Engineer: The target is aldoketomutase: MLQFLHTRIRVSDLERTIAFYEKLGFELTKRMISPQGNQLAYVGIPGSKHLLELCWSADYDVQVPEDLMHTAIGVDDIMAACADLEAQGIEIWPENWKSALPAVPEGKSKIAFVTDPDGYEVELIENH

The starting design is an antibody Fv: VH: QITLKESGPTLVKPTQTLTLTCTVSGFSLTDANVHWIRQPPGKALEWLGVIKFNGIKNYNAAFMSRLTITKDNSKNQVVLTMNNMDPVDTATYYCARSRIRRHYLNYWGQGTLVTVSS VL: DIQMTQSPSSLSASVGDRVTITCKASQDIGMKVAWYQQKPGKAPKLLIYDTYFSFTGVPDRFSGSGYGTDFTFTISSLQPEDIATYFCQQLKSYPSTFGQGTKLEIK

Computed backbone of the complex, before any changes:
């Protein structure tokens, strides 16, 4: 049996990134130092086994090219989620999400994006 | 509410150095990129350069030899320095904001007219 | 550098008319174009980004279309407050470049 345990991303400021993912509903589950001396923090959503492994080291220059990768999380009420995140200072894409998301036809997915402190995008997808 | 405001001299003599400051409010300079754009009277907009959320800069090659953009995140200030000004550099100078991963300029300062003449 | 060639340079139309402005990029920029409105003595305002998407608070009469090198900006029913200069910007690469603008007047 295979399990998909975690995905690593390089971050420029471990505490700042932890705080960002906590606003999205992630919880810090573990910290450690890797054999190579990297500082690691694991964040996850309660009820989901897969973790995001945040990796920091002093000499790593974090560069996130456009369209390199993104993660996706499911939300039960995307309008409520986007409103809550915006109230916490996180910008929502598309810019006109308050009018655009309600206009999505029945049967199509409502989606939005947010951007973490290093430029990694997180997709929000409304659960059916 | 997101705002940007340009400040600095409105009259500069040829060969002098122009220094303009863009003061921002309603967002952190670590969460967005700030661009400088100019518009000569009655002419097209001309992109000068950008300083990104992480401090990386990109300049228009046409101005690269005399242009410097710096920022101070704690003061909410982005500074444009342009050496060796010439009357052809007379323009309204704008600072404008883009998101980290998006390049469109969603908020602009009001602009400041800089006249270069003896 | 990527050049943006905008047409027409000026346009006169009546209230209620459909207005179309085009930009041609010198190379393929995918959907990476934005459209701005600039009124006399004022800073530009973003209307449309990434070809199709409206900025917050932009009326539905403003829209965009295109892909690759040919892009169109449309005002479906011209209003008196739409008197302005409109211009496109390519978003694909630095240096970011702008069209020369279209001055729109009401006749």
């Amino acid at each position: 049996m295979l399990q998909f345990l975690h995905t690593r991303i390089r971050v420029s400021d471990l505490e700042r990134t932890i705080a960002f993912y906590e606003k999205l509903g992630f919880e810090l589950t573990k910290r450690m130092i890797s054999p190579q001396g990297n500082q690691l923090a694991y964040v996850g959503i309660p009820g989901s086994k897969h973790l995001l492994e945040l990796c920091w080291s002093a000499d790593y220059d974090v560069q996130v090219p456009e369209d390199l990768m993104h993660t996706a999380i499911g939300v039960d009420d995307i309008m409520a989620a986007c409103a809550d995140l915006e109230a916490q200072g996180i910008e929502i894409w598309p810019e006109n999400w308050k009018s655009a998301l309600p206009a999505v036809p029945e049967g199509k997915s409502k989606i939005a994006f947010v951007t973490d402190p290093d430029g990694y995008e997180v997709e929000l997808i409304e659960n059916h | 509410q997101i705002t940007l405001k340009e400040s600095g001299p409105t009259l500069v003599k040829p060969t002098q150095t122009l220094t303009l400051t863009c003061t921002v409010s309603g967002f952190s300079l670590t969460d967005a990129n700030v661009h400088w754009i100019r518009q000569p009277p009655g002419k097209a907009l001309e992109w000068l350069g950008v300083i990104k959320f992480n401090g990386i800069k990109n300049y228009n090659a046409a101005f690269m030899s005399r242009l410097t953009i710096t920022k101070d995140n704690s003061k909410n200030q982005v500074v444009l320095t342009m050496n060796n000004m010439d009357p052809v550099d007379t323009a309204t100078y704008y600072c404008a904001r883009s998101r980290i991963r998006r390049h469109y300029l969603n908020y602009w300062g009001q602009g400041t007219l800089v006249t270069v003449s003896s | 550098d990527i050049q943006m060639t905008q047409s027409p340079s000026s346009l006169s139309a009546s209230v209620g008319d459909r207005v179309t402005i085009t930009c041609k990029a010198s190379q393929d920029i995918g959907m990476k174009v934005a459209w701005y409105q600039q009124k006399p003595g004022k800073a530009p305002k973003l209307l449309i980004y990434d070809t199709y998407f409206s900025f917050t608070g932009v009326p539905d009469r403003f829209s965009g279309s295109g892909y690759g090198t040919d892009f169109t900006f449309t005002i479906s029913s011209l209003q008196p407050e739409d008197i302005a200069t409109y211009f496109c910007q390519q978003l694909k690469s630095y240096p970011s470049t702008f069209g020369q603008g279209t001055k729109l007047e009401i006749k």

How does it sit?

Analyst: Every structure here is modelled, and every verdict on binding comes from prediction, not measurement. H: and L: mark the binder's heavy and light chains, each numbered sequentially, and target residues have no prefix.

CDR-H3 lies across an acidic surface, with salt bridges from H:R97 to E91, H:R99 to E95 and H:R102 to E121. L:Y49 and L:F53 rest against W93, L:K32 pairs with E66, and H:D31 pairs with R16.

Engineer: What do H:T30R and H:D31I do in CDR-H1?

Analyst: Predicted binding is improved, and this mutant becomes the parent sequence. A hydrogen bond and a salt bridge to R16 disappear, leaving H:R30 near that like charge, while H:I31 packs against T115 and P117. The pose shifts and H:K52 pairs with E66. The new contacts may outweigh the losses, but neither mutation can be credited alone.

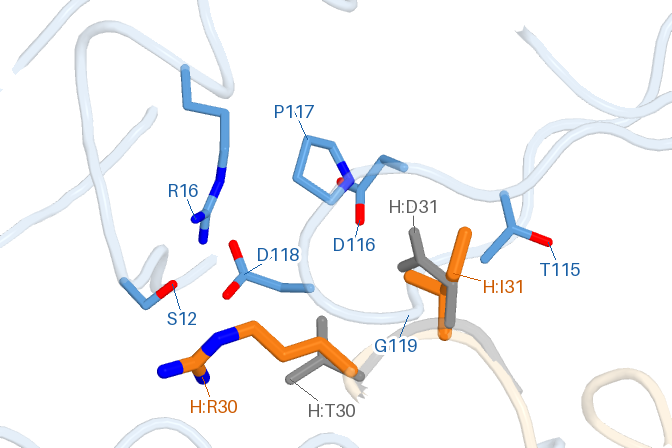
H:T30R and H:D31I near R16, T115 and P117, with the old binder overlaid on the new pose, old side chains gray, new ones orange and target residues blue. Only one of the repeated predictions is pictured each time, with dashes for its possible hydrogen bonds; the description keeps to bonds found in a majority of the models.

Engineer: And H:N54S in CDR-H2 with H:R101H in CDR-H3?

Analyst: Predicted binding is essentially unchanged, so the parent sequence stays. Serine loses the asparagine's hydrogen bond to the V64 backbone. Histidine gives up salt bridges to D67 and E121 but bonds to the backbones of V64 and G119, plausibly an even trade.

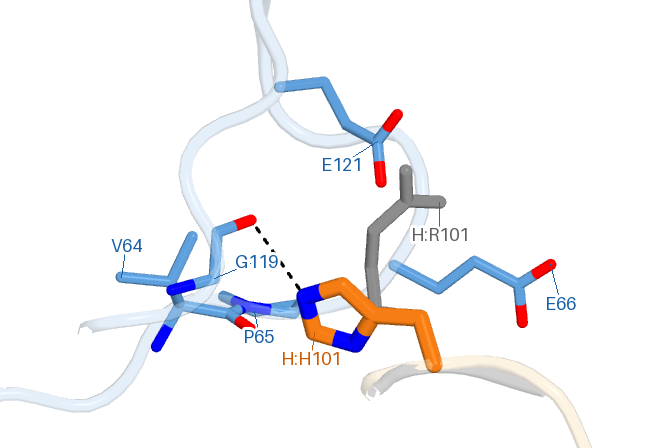
H:R101H near V64, G119 and E121, with the old binder overlaid on the new pose.

Engineer: What about H:K52Y in CDR-H2?

Analyst: It is predicted to weaken binding greatly. The lysine pairs with E66, and with tyrosine no reliable pose emerges. The previous mutant loses that bridge at no net cost, so the ring's bulk may be the larger problem.

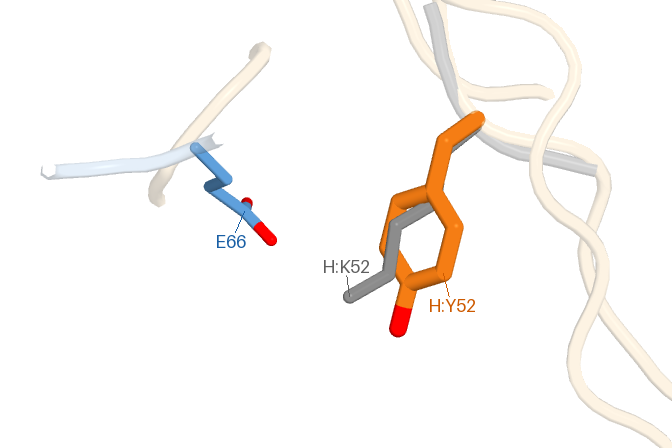
H:K52Y beside E66, with the mutant overlaid on the earlier pose.

Engineer: How does H:R99L fare in CDR-H3?

Analyst: Predicted binding is sharply reduced, and the binder cannot be placed with confidence. Arginine pairs with E95, bonds to the I92 backbone and lies against W93. Leucine could offer only packing, which suggests the polar contacts matter.

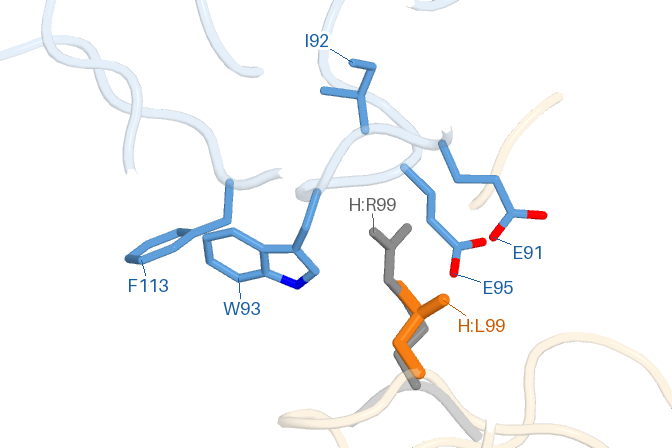
H:R99L among I92, W93 and E95.

Engineer: What happens with H:R101Q?

Analyst: This mutation is predicted to strengthen binding and joins the parent sequence. In place of arginine's salt bridges to D67 and E121, glutamine hydrogen-bonds to the backbones of V64, E66 and G119. Its amide, both donor and acceptor, may fit those backbone groups better than arginine or histidine does. The pose also shifts, bringing H:F53 onto D118 and H:I31 onto E91 while separating H:K52 from E66.

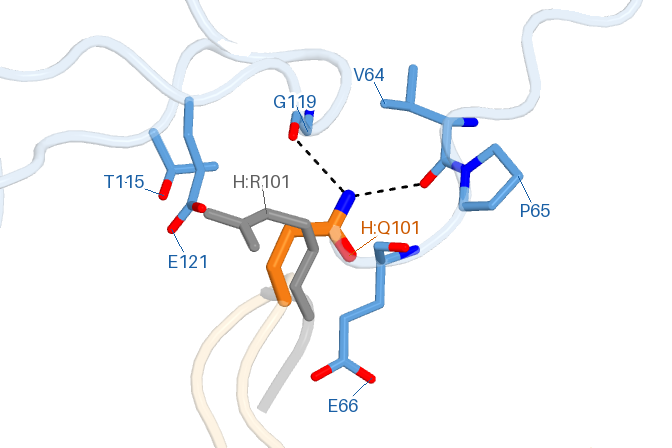
H:R101Q near V64, E66 and G119, with the old binder overlaid on the new pose.

Engineer: And H:F53Y in CDR-H2 with L:S54G in CDR-L2?

Analyst: Predicted binding is greatly reduced. Tyrosine keeps the packing against D118 and adds a bond to its backbone, while glycine retains serine's backbone bond to N96. H:I31 leaves E91, but the contacts hardly explain so large a drop.

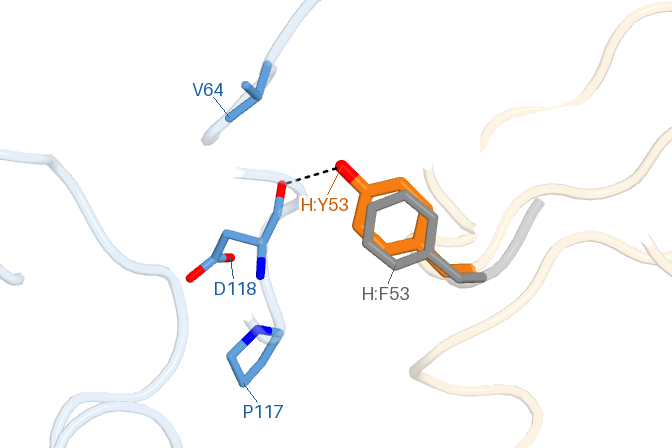
H:F53Y beside P117 and D118.

Engineer: What comes of H:I100W with H:Y104S, both in CDR-H3?

Analyst: The pair is predicted to weaken binding severely, leaving no dependable pose. In the parent sequence, H:I100 sits against T115 and H:Y104 hydrogen-bonds to W93 and E95. Tryptophan may be too large, serine too short, or both.

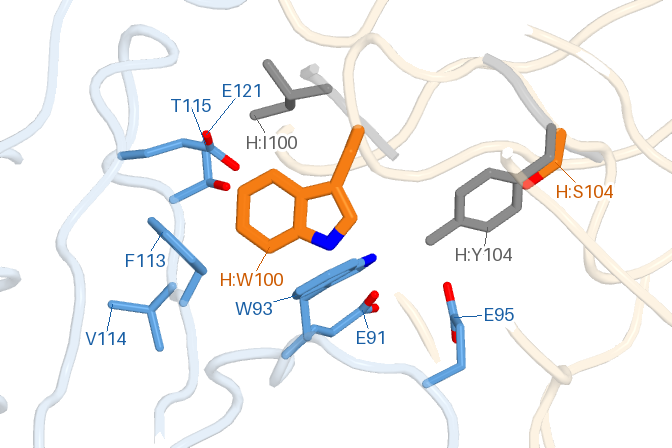
H:I100W and H:Y104S near T115, W93 and E95, with the mutant overlaid on the earlier pose.

Engineer: How about H:Q101T with L:S54K?

Analyst: Predicted binding falls steeply. Threonine bonds to T115 and E121 instead of glutamine's backbone partners, and H:R99 loses its hydrogen bond and salt bridge to E91. L:K54 keeps the backbone bond to N96. Threonine may lack the necessary reach, though the lysine could share the blame.

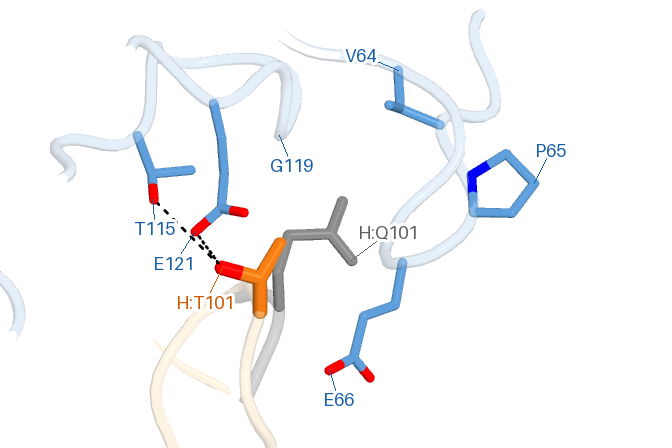
H:Q101T among V64, T115, G119 and E121.

Engineer: And H:Q101F with L:T56S in CDR-L2?

Analyst: Predicted binding is much reduced, with no trustworthy pose. A phenyl ring cannot reproduce glutamine's hydrogen bonds, a plausible cause. Whether serine preserves threonine's bond to the E95 backbone is unknown.

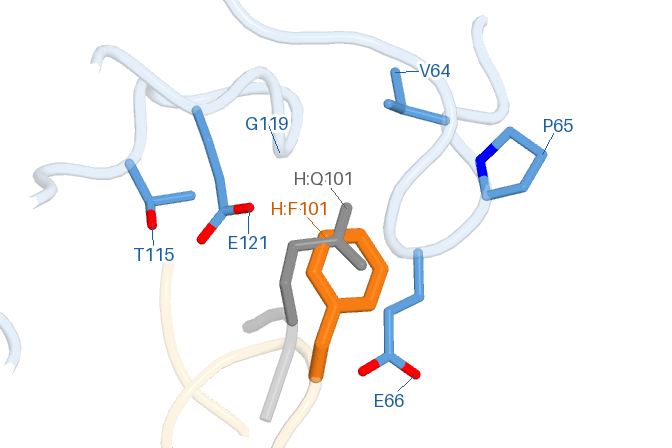
H:Q101F near V64, E66 and G119.

Engineer: What do H:F53R and H:Y104M do?

Analyst: They are predicted to weaken binding greatly, and the placement becomes uncertain. They remove the ring against D118 and the tyrosine that packs and hydrogen-bonds with E95. Either loss could be responsible.

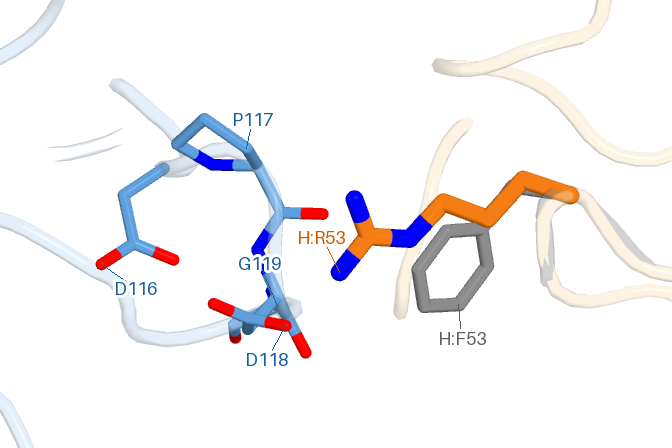
H:F53R near P117 and D118, with the mutant overlaid on the earlier pose.

Engineer: What about H:H103A in CDR-H3?

Analyst: Predicted binding is about the same, and the parent sequence keeps histidine. Alanine loses the hydrogen bond to E66 and finds no lasting contact, so that bond appears dispensable.

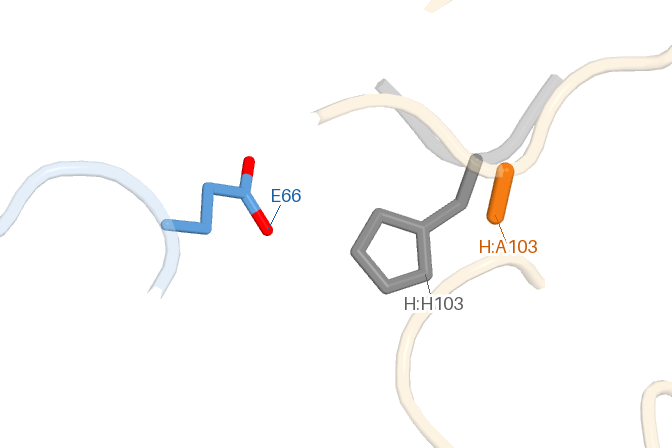
H:H103A beside E66.

Engineer: And H:I31D with H:I56K in CDR-H2?

Analyst: Predicted binding is improved, and both mutations enter the parent sequence. The restored H:D31 exchanges packing against E91 for its original salt bridge to R16, and H:R30 now packs against R16 too. Where H:I56 only grazes Q63, lysine lies against it and pairs with D61. Matching the local charges probably helps, though the two contributions cannot be separated.

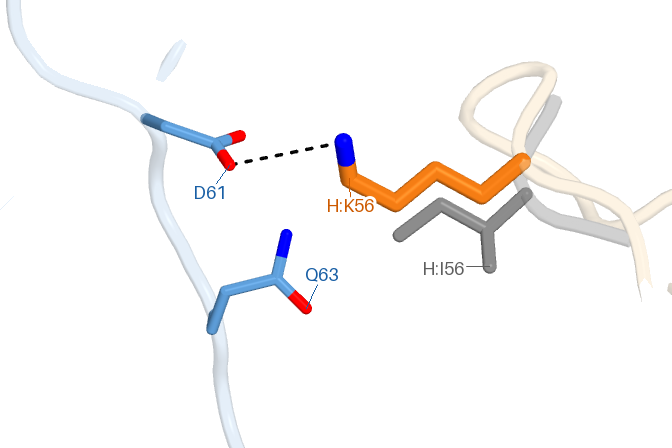
H:I56K beside D61 and Q63.

Engineer: How does H:R97L in CDR-H3 fare with L:F55E in CDR-L2?

Analyst: Predicted binding is sharply reduced, and no convincing pose forms. Leucine cannot keep arginine's salt bridge to E91, and glutamate puts a negative charge where a ring rests on E95. Both seem ill suited to an acidic patch.

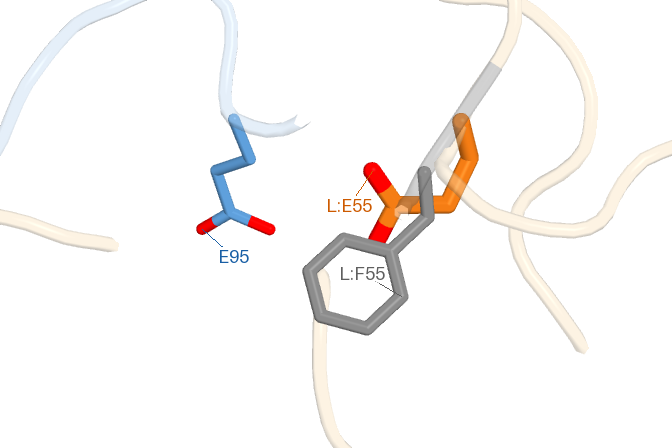
L:F55E beside E95.

Engineer: What happens with H:N54I and L:F55Y?

Analyst: This mutant is predicted to bind far more weakly. H:N54 has no stable contact in the parent sequence, and isoleucine merely brushes V62. Tyrosine rests on E95 as phenylalanine does, and H:N106 gains a bond to E91. These contacts leave the loss unexplained.

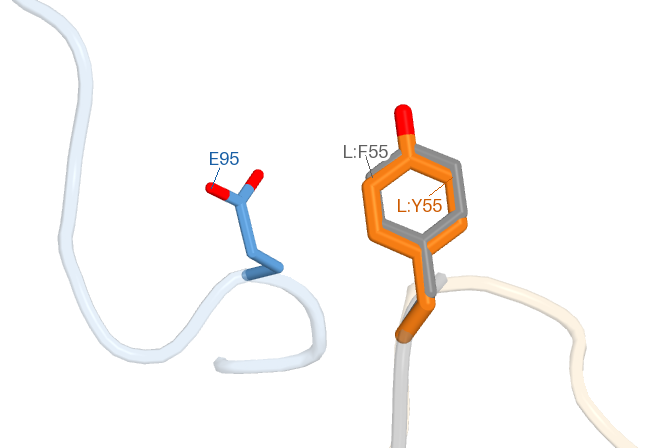
L:F55Y beside E95.

Engineer: And H:Y104F alone?

Analyst: Predicted binding is reduced. The ring still packs against E95, but the hydroxyl's hydrogen bond is gone, and H:N106 switches from E95 to E91. This suggests that hydrogen bonding to E95 adds something packing cannot supply.

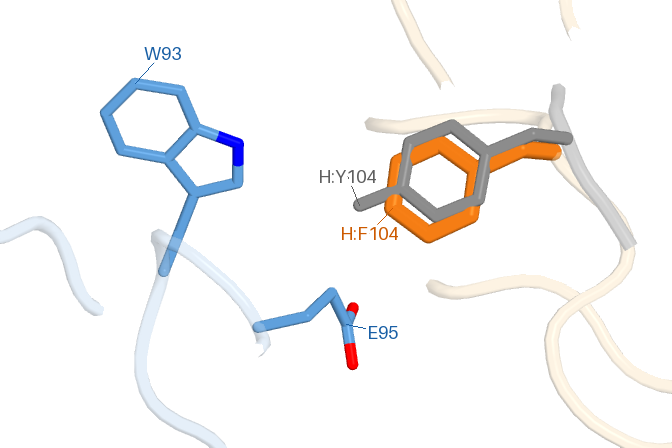
H:Y104F near W93 and E95.

Engineer: What about H:R97K with L:S54V?

Analyst: They leave predicted binding roughly unchanged and are not carried forward. Lysine preserves the salt bridge to E91, so the charge may be what counts. L:V54 bonds to N96 through its backbone, where serine in the current parent sequence makes only glancing contact.

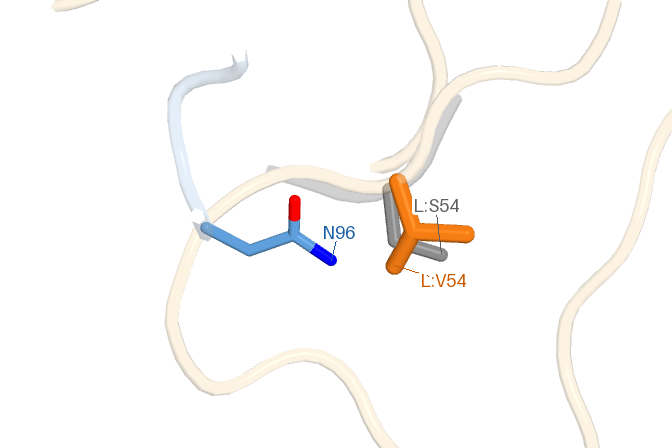
L:S54V beside N96.

Engineer: And H:F53E with the framework mutation L:Y49M?

Analyst: Together they are predicted to weaken binding greatly. Glutamate loses the ring's packing and scarcely meets D118, which may repel it. Methionine lies against P94 and E95 but lacks tyrosine's contact with W93 and its bond to the E95 backbone. Either change could account for the drop.

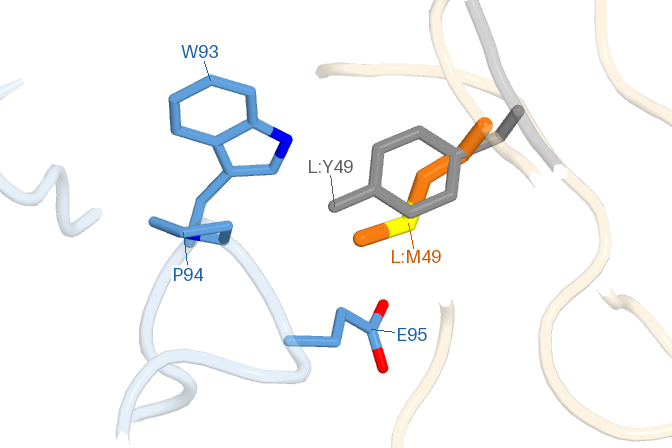
L:Y49M among W93, P94 and E95.

Engineer: Which design comes out best overall?

Analyst: The one carrying H:T30R, H:I56K and H:R101Q, whose predicted binding is greatly improved over the start. Its interface is modelled with confidence, and H:R30 forms a salt bridge with D13 despite remaining near R16.

Its sequence is: VH: QITLKESGPTLVKPTQTLTLTCTVSGFSLRDANVHWIRQPPGKALEWLGVIKFNGKKNYNAAFMSRLTITKDNSKNQVVLTMNNMDPVDTATYYCARSRIQRHYLNYWGQGTLVTVSS VL: DIQMTQSPSSLSASVGDRVTITCKASQDIGMKVAWYQQKPGKAPKLLIYDTYFSFTGVPDRFSGSGYGTDFTFTISSLQPEDIATYFCQQLKSYPSTFGQGTKLEIK

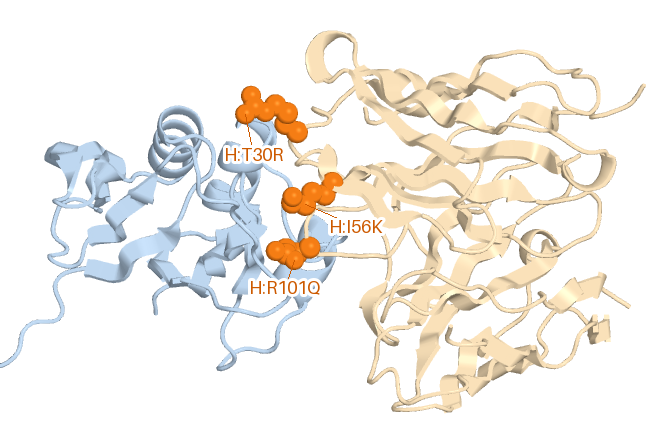
The whole final complex, with the target pale blue, the binder pale orange and side chains that differ from the start as orange spheres.

Engineer: What does this target want from a binder?

Analyst: The predictions favor positive side chains facing its acids: arginine or lysine at H:97 for E91, H:R99 for E95, H:R102 for E121, H:K56 for D61 and L:K32 for E66. The basic R16 takes an acid, H:D31. At H:101, neutral glutamine bonding to the target's backbone does best.

Around W93 and E95, they favor the aromatic set of L:Y49, L:F53, L:F55 and H:Y104, including the latter's hydroxyl. H:F53 against D118 and H:I100 against T115 add packing. Several of these preferences rest only on paired mutations or modelled contacts.

The predictions argue against leucine at H:99 and tyrosine at H:52 and, less directly, against placing acids opposite E95 or D118, or threonine or phenylalanine at H:101.